Editing a nanobody against the GTP pyrophosphokinase YwaC

The target was the GTP pyrophosphokinase YwaC from Eubacteriales. Its site combined several strands, a neighbouring helical stretch and nearby loops, with hydrophobic and charged side chains side by side.

Target sequence: MKRKKVKSIKQLGNTGTQLEKEVAAMEEAMKQHNIEENCQKLIDGLMPQIKDMERTLYGTYHRNIIEYSTSRIKTPESIVEKLHRKNREVSLNKAIETLRDLAGIRIICSFQDDVYRVAGAIKKLPGYELVKEKNYITKPKSSGYRSIHLILRPTKTTSNIKCIEVQVRSAAMNYWAILEHQLCYKNEKKRAERIRKELKECAIDIAKIDKKMLKLRKEIEKI

Starting nanobody: EVQLVESGGGLVQPGGSLRLSCTTSTSLLRFPAMGWYRQAPGKQRELVASITLFGGTKYADSMKGRFTISRDNARNTVFLEMNNLTTEDTAVYYCNAYEADRDWPGQNYWGQGTQVTVSS

The predicted pose of the binder on its target:
């Protein structure tokens, strides 16, 4: 039976065999074209500068501005899922052409103003240019997700992987993202909808607390 | 850099008990799941027990009733209480922390391991 191409992996439902074939093909294509190595080179180029920034910010403000940073390379599964969600051809070429987050770095900051401080410093890093900025603090995702996403491109590269995504979050924003993942993962649709609504309300409350803690820190610093 | 430090291993007689501890360099709230794995000489690493952020636990079938995993978020520590130990429990026990959210596939962190030896 011939089927129309579906827009997302969730809509495939009973066609999990097609998904498995797409993921296997993506994995093989990624190996053939050294995608992980090229993504790792982008990470290795940027991460030391973030570590230097962490030390510099600590010296300037006399407290941890950055709590930690981490990195990842997008998996074949995640690439296939994202291409389906975006209604795009499922191929490595389309992924390279249209996805900017194959290589990713995440930075967790103590307070919300630290998020903006770090994002600002990243935009000034030598050897990189800002391709795009998404401010999910002022415009949260419908789920309640809050973060700043920066897409950077090295000013000099011959690699087919040209962009790296940097996510900057406060500790409170990150805690919510972890909880949302834990609670919504694998839940039935009906129960997940109610839980997602309550998690969105929690995201709003956590954002208020995040701002309040920031205000208290600033008051203490004036003493 | 995430650091996991195991302690509490050692030599114990059959039927004895041990309590393993795993202390992290960062908040346990960062990790949706943490757990204990073990590896005996010549065998593959296997799950012993896991615990989620909200206290949900899972145990390998052979460990049910003998082992208890728990967590103390204030001390950034996960525990494994092992009772009624047998020589087949002799292994290196590894702490594991699992980090993931919707946008990022899971990433595992491992400790250096602590030796548990059950012998007469």
């Amino acid at each position: 039976m011939k089927r129309k191409k579906v827009k997302s992996i969730k809509q495939l439902g009973n066609t999990g065999t097609q998904l498995e074939k797409e993921v296997a093909a993506m994995e093989e294509a990624m190996k053939q074209h050294n995608i992980e190595e090229n993504c790792q080179k982008l990470i290795d180029g940027l991460m030391p500068q973030i570590k230097d920034m962490e030390r510099t910010l600590y010296g300037t403000y006399h407290r941890n501005i950055i709590e930690y940073s981490t990195s990842r390379i997008k998996t074949p599964e995640s690439i296939v899922e994202k291409l389906h969600r975006k209604n795009r051809e499922v191929s490595l070429n389309k992924a390279i052409e249209t996805l900017r987050d194959l290589a990713g770095i995440r930075i967790i900051c103590s307070f919300q103003d630290d998020v903006y401080r770090v994002a600002g410093a990243i935009k000034k890093l030598p050897g990189y240019e800002l391709v795009k900025e998404k401010n999910y603090i002022t415009k949260p995702k419908s789920s309640g997700y809050r973060s700043i996403h920066l897409i950077l491109r090295p000013t000099k590269t011959t690699s087919n992987i040209k962009c790296i995504e940097v996510q900057v979050r406060s500790a409170a924003m990150n805690y919510w993202a972890i909880l949302e993942h834990q609670l919504c993962y694998k839940n039935e649709k009906k129960r997940a909808e109610r839980i997602r609504k309550e998690l969105k309300e929690c995201a709003i409350d956590i954002a208020k607390i995040d701002k309040k803690m920031l205000k208290l820190r600033k008051e203490i610093e004036k003493i | 850099e995430v650091q996991l430090v195991e302690s509490g291993g050692g030599l114990v007689q059959p039927g004895g008990s041990l309590r393993l501890s795993c202390t992290t360099s960062t908040s346990l709230l960062r990790f949706p799941a943490m757990g204990w794995y073990r590896q005996a000489p010549g065998k593959q690493r296997e799950l012993v027990a896991s615990i989620t952020l909200f206290g949900g636990t899972k145990y390998a079938d052979s460990m049910k009733g003998r082992f208890t995993i728990s967590r103390d978020n204030a001390r950034n520590t996960v525990f494994l209480e092992m009772n009624n130990l047998t020589t087949e429990d002799t292994a290196v026990y590894y702490c594991n922390a699992y980090e993931a959210d919707r946008d990022w596939p899971g990433q595992n962190y491992w400790g250096q391991g602590t030796q548990v030896t059950v012998s007469s």

All structures and effects on binding were computed, not measured. Numbering is sequential along each chain and follows no antibody scheme.

At the start, the nanobody's CDR1 laid Arg30 against target Tyr68, while CDR2 covered target Leu179. In CDR3, Asp101 and Arg102 formed salt bridges and Trp104 lay across the strands. Each round edited the best design so far, called the reference.

Round 1 changed Arg30 to Trp in CDR1 and Ala100 to Gly in CDR3, and predicted affinity increased greatly. Where the arginine had rested only on target Tyr68, the indole also reached Glu67, Ile108 and Ala171, plausibly burying more nonpolar surface. Binder Val2 and Thr26 joined it on Tyr68. Position 100 only grazed the target before and after, though its contribution was not isolated. Both edits entered the reference.

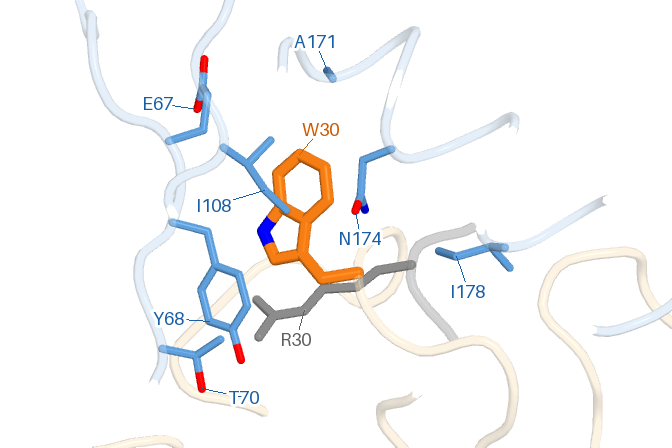
Arg30 to Trp near target Glu67, Tyr68, Ile108 and Ala171, with the old side chain gray, the new one orange and target residues blue. Dashes in these pictures mark polar contacts in a single prediction; only those that persist from model to model count as bonds in the text.

Round 2 tried Thr26 to Arg and Pro32 to Arg in CDR1. Predicted affinity decreased sharply, and the reference stood. Thr26 had leaned on target Tyr68, and Pro32 on Ile178 and Gln182. Bulky cations may have fitted poorly there, but the variant could not be placed reliably enough to tell.

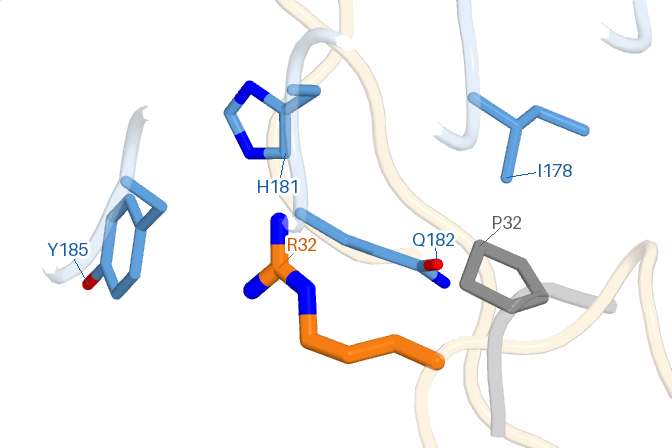
Pro32 to Arg beside target Ile178, His181 and Gln182.

In round 3, Leu29 to Ile in CDR1 and Phe54 to Asp in CDR2 left predicted affinity about the same, and neither was kept. Position 29 stayed marginal, while the aspartate gave up the ring's packing against target Tyr175, Leu179 and Gln182. That suggested the ring was dispensable.

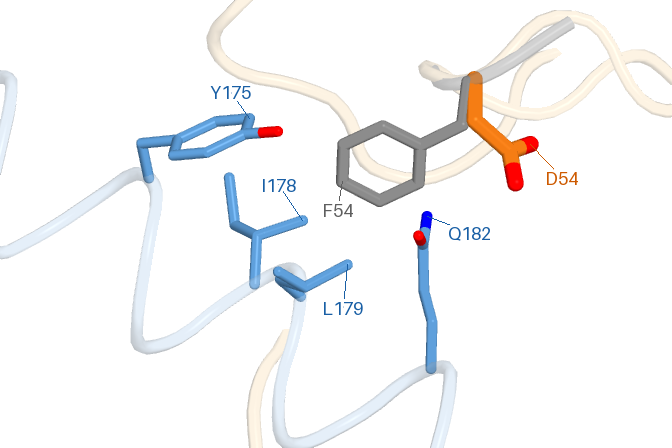
Phe54 to Asp near target Tyr175, Leu179 and Gln182.

Round 4 paired Trp104 to Met with Gln107 to Met in CDR3, giving a large decrease in predicted affinity. Trp104 had spanned target Thr70 to Arg72 and Gly104 to Arg106, and Gln107 had hydrogen-bonded to the backbone of target Ser71. Methionine offers neither a broad flat face nor an amide, which may explain why no convincing complex emerged. Both edits were dropped.

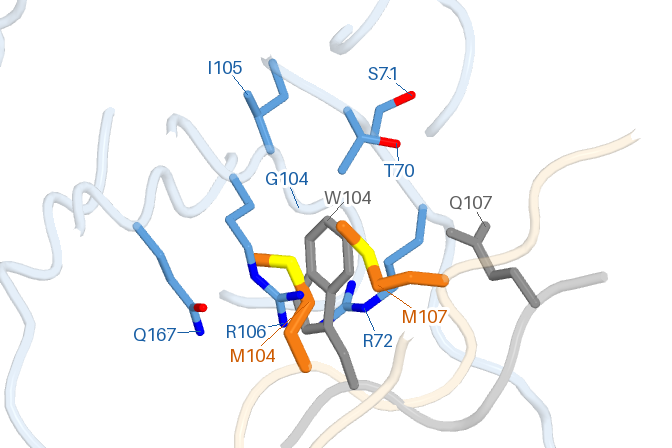
Trp104 to Met and Gln107 to Met by target Ser71, Arg72 and Arg106.

With Trp30 to Arg and Asp103 to Glu in round 5, predicted affinity decreased steeply, so the reference held. In CDR3, Glu103 preserved the salt bridge to target Lys141 and added contact with Tyr145. Arg30 kept target Tyr68 and hydrogen-bonded to Thr70 but lost Glu67, Ile108 and Ala171, and binder Val2 and Thr26 came off Tyr68. Losing the indole seemed the likelier cause.

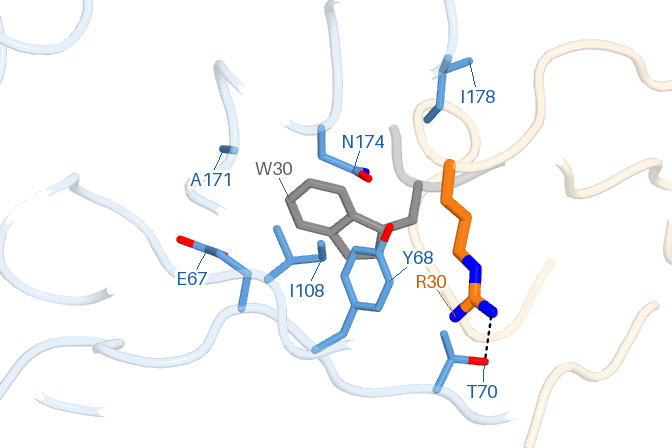
Trp30 to Arg among target Tyr68, Thr70, Ile108 and Ala171.

Round 6 changed Pro32 to Lys and Phe54 to Leu, and predicted affinity increased. The lysine lost proline's backbone hydrogen bond to target Gln182, but still lay along Ile178 and Gln182 and gained a hydrogen bond to His181, a natural role for a long chain with a polar tip. Leu54 retained only target Leu179. Nearby, binder Phe31 met target Tyr68, and binder Thr52 hydrogen-bonded to Gln182. The pair was carried forward, its effects unseparated.

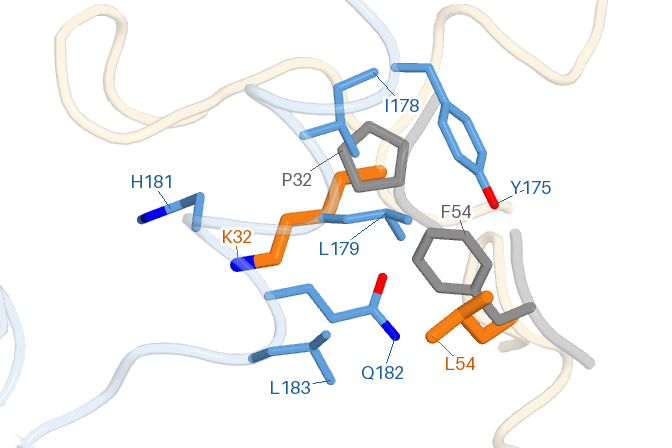
Pro32 to Lys and Phe54 to Leu along target Ile178, Leu179, His181 and Gln182.

Trp30 to Met and Trp104 to Gln followed in round 7, where predicted affinity decreased greatly. The indoles had covered the target's Tyr68 patch and the strands around Arg72, and smaller, flexible chains probably could not match that coverage. The variant had no dependable pose and was discarded.

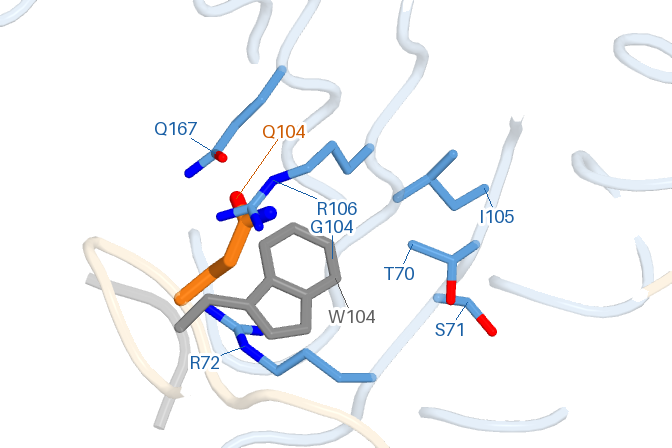
Trp104 to Gln, overlaid on the earlier design's pose, near target Thr70, Arg72 and Arg106.

Round 8 tested Leu29 to Asn and Gly100 to Val. A large decrease in predicted affinity ruled them out. Both original residues had only brushed the target near Ile178, and the variant's placement was uncertain, so contacts did not explain the result. Either edit might have disturbed the shape of its loop.

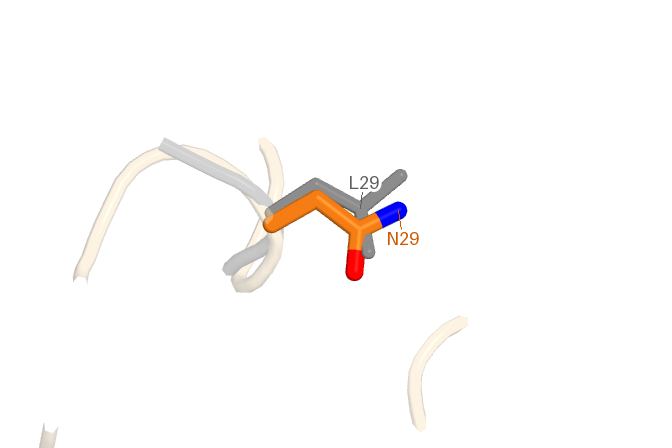
Leu29 to Asn, overlaid on the earlier design's pose, with no target residue close enough to draw.

In round 9, Leu54 to Pro and Asp101 to Val decreased predicted affinity sharply and were set aside. Asp101 had formed salt bridges with target Arg106 and Arg169, which valine cannot do, and proline may have distorted CDR2 where leucine had touched target Leu179. No trustworthy pose was available to distinguish these explanations.

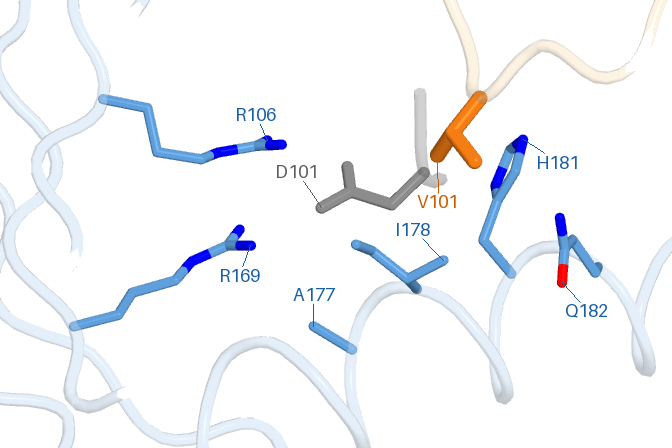
Asp101 to Val near target Arg106, Arg169 and His181.

Round 10 combined Leu29 to Met with Leu53 to Lys. Predicted affinity decreased by a wide margin, leaving the reference unchanged. Leu29 had been peripheral, but Leu53 in CDR2 had nestled against target Tyr175 and Ile178. A charge could be costly on that hydrophobic surface, although the variant's contacts remained unresolved.

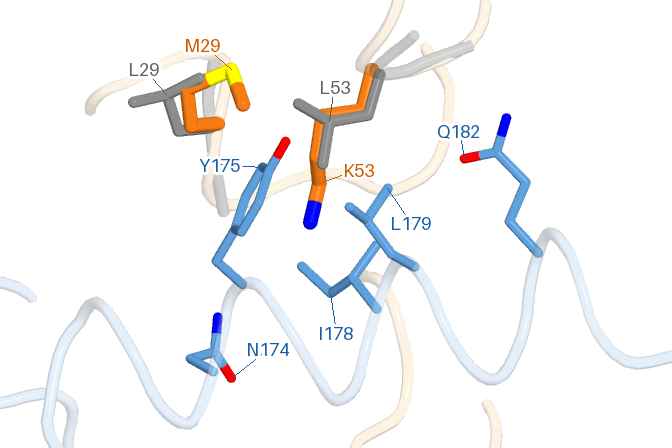
Leu53 to Lys and Leu29 to Met, overlaid on the earlier design's pose, with target Tyr175 and Ile178.

Leu54 to Phe and Gly100 to Val, in round 11, brought another large decrease in predicted affinity. The variant found no clear position and was dropped. Phenylalanine had sat against target Leu179 in earlier designs, so suspicion fell on the valine shared with round 8, whose branched side chain may have crowded CDR3.

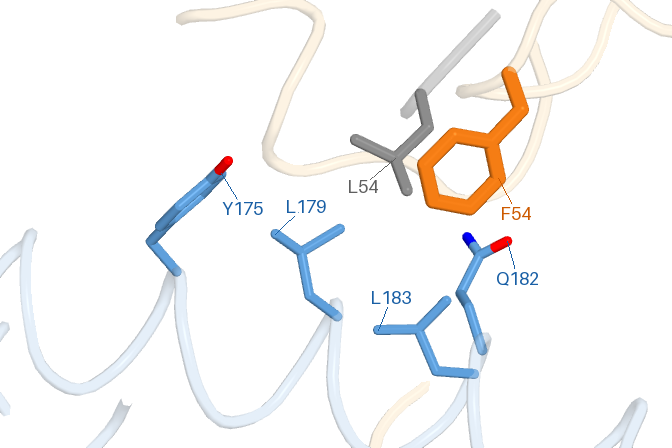
Leu54 to Phe beside target Tyr175, Leu179 and Gln182.

Round 12 changed Gly100 to Phe and Asp101 to Glu; predicted affinity decreased greatly, and neither was retained. Glutamate kept the charge that had paired with target Arg106 and Arg169, so its extra length or the bulk at position 100 may have been responsible. Without a reliable complex, that stayed an inference.

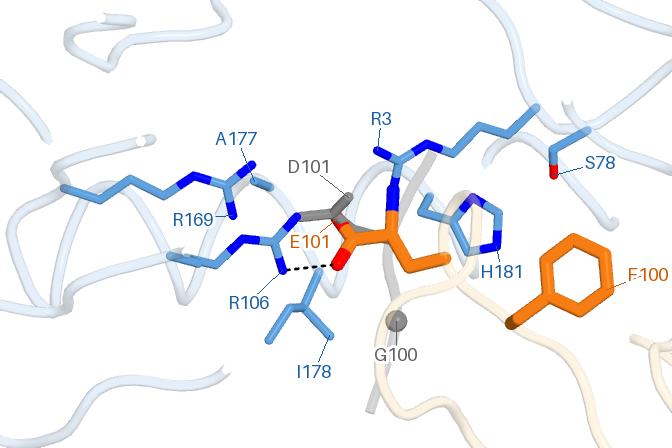
Gly100 to Phe and Asp101 to Glu near target Arg106, Arg169, Ile178 and His181.

Round 13 introduced Asp103 to Tyr and Tyr109 to His in CDR3, and predicted affinity increased. Tyr103 traded the salt bridge with target Lys141 for packing against Lys141 and Tyr145, a hydrogen bond to Ser143 and a backbone hydrogen bond to Gln167. His109 lost the tyrosine's hydrogen bond to target Thr70 and made little contact, while binder Glu99 gained a salt bridge to target Arg106. The added contacts plausibly outweighed the losses, and this became the reference.

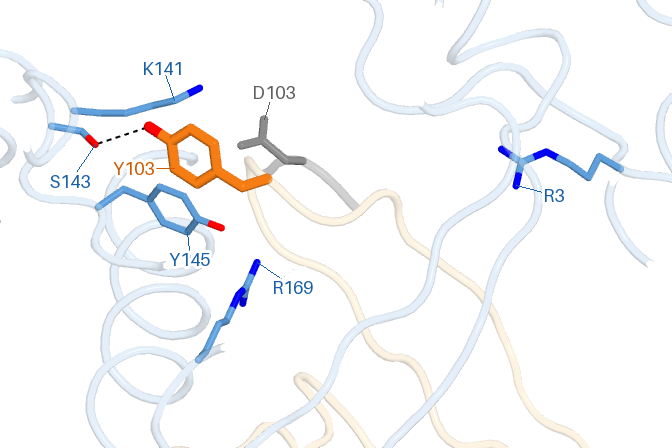
Asp103 to Tyr by target Lys141, Ser143 and Tyr145.

After Tyr103 to Phe and Pro105 to Glu in round 14, predicted affinity was essentially unchanged, and the reference stayed. Phe103 kept the ring packing but lost the bond to target Ser143. Glu105 exchanged proline's contact with target Arg72 for Lys74, Thr75 and Ser78, hydrogen-bonding to the latter two. Either both edits mattered little or they offset each other.

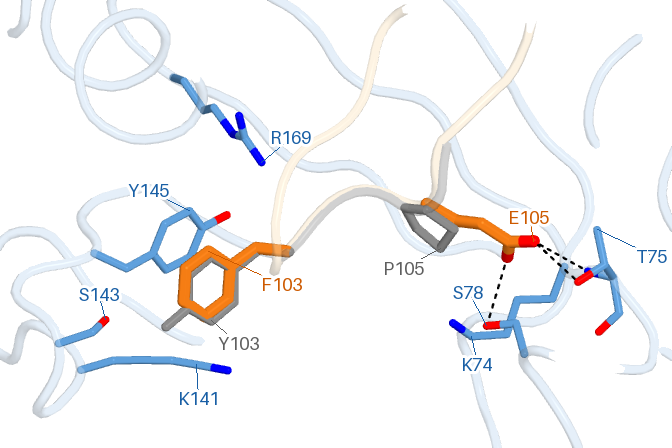
Tyr103 to Phe and Pro105 to Glu with target Thr75, Ser78, Lys141, Ser143 and Tyr145.

Round 15 tried Asp101 to Tyr and Gly106 to Gln in CDR3, and predicted affinity decreased steeply. Tyr101 hydrogen-bonded to target Arg106, Arg169 and Asn174, but the salt bridges were gone. Binder Glu99 also lost target Thr70, and Tyr103 lost target Lys141, while binder position 106 remained at the fringe. Neutral hydrogen bonds seemed a poor substitute for charge pairing, and the edits were rejected.

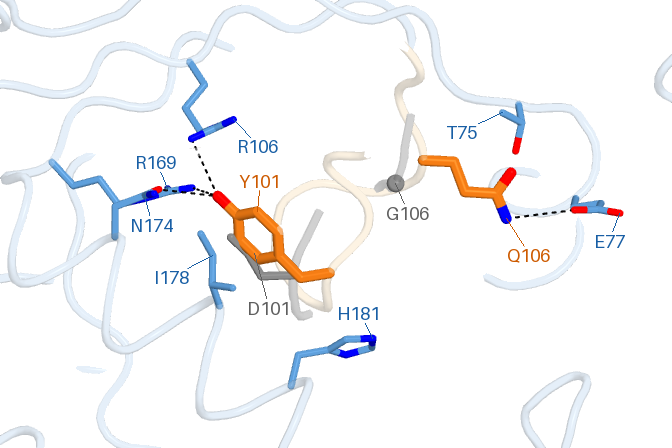
Asp101 to Tyr and Gly106 to Gln with target Thr75, Arg106, Arg169 and Asn174.

The best design came from round 13. It carried Trp30, Lys32, Leu54, Gly100, Tyr103 and His109, and its predicted affinity was far above that of the starting nanobody.

Final nanobody: EVQLVESGGGLVQPGGSLRLSCTTSTSLLWFKAMGWYRQAPGKQRELVASITLLGGTKYADSMKGRFTISRDNARNTVFLEMNNLTTEDTAVYYCNAYEGDRYWPGQNHWGQGTQVTVSS

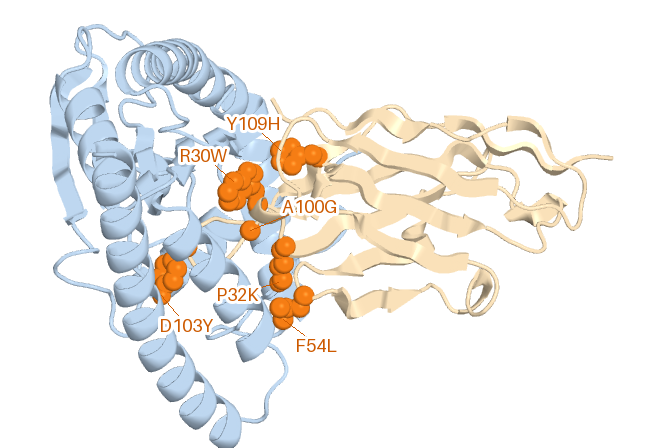
The final complex, with the target pale blue, the binder pale orange and side chains that differ from the start as orange spheres.

For this target, the predictions favored broad aromatic side chains: Trp30 against target Tyr68 and Ile108, Trp104 across the strands, and tyrosine or phenylalanine at 103 against target Lys141 and Tyr145. They also favored a short acid at 101 facing target Arg106 and Arg169. Along the target's helix, the preferred combination was hydrophobic Leu53, Lys32 reaching target His181 and glycine at 100, while position 54 appeared more forgiving. Since edits came in pairs, these assignments remained inferences, but the predictions argued against shrinking the tryptophans, neutralizing Asp101, adding bulk at 100, charging position 53 or placing arginines at both 26 and 32.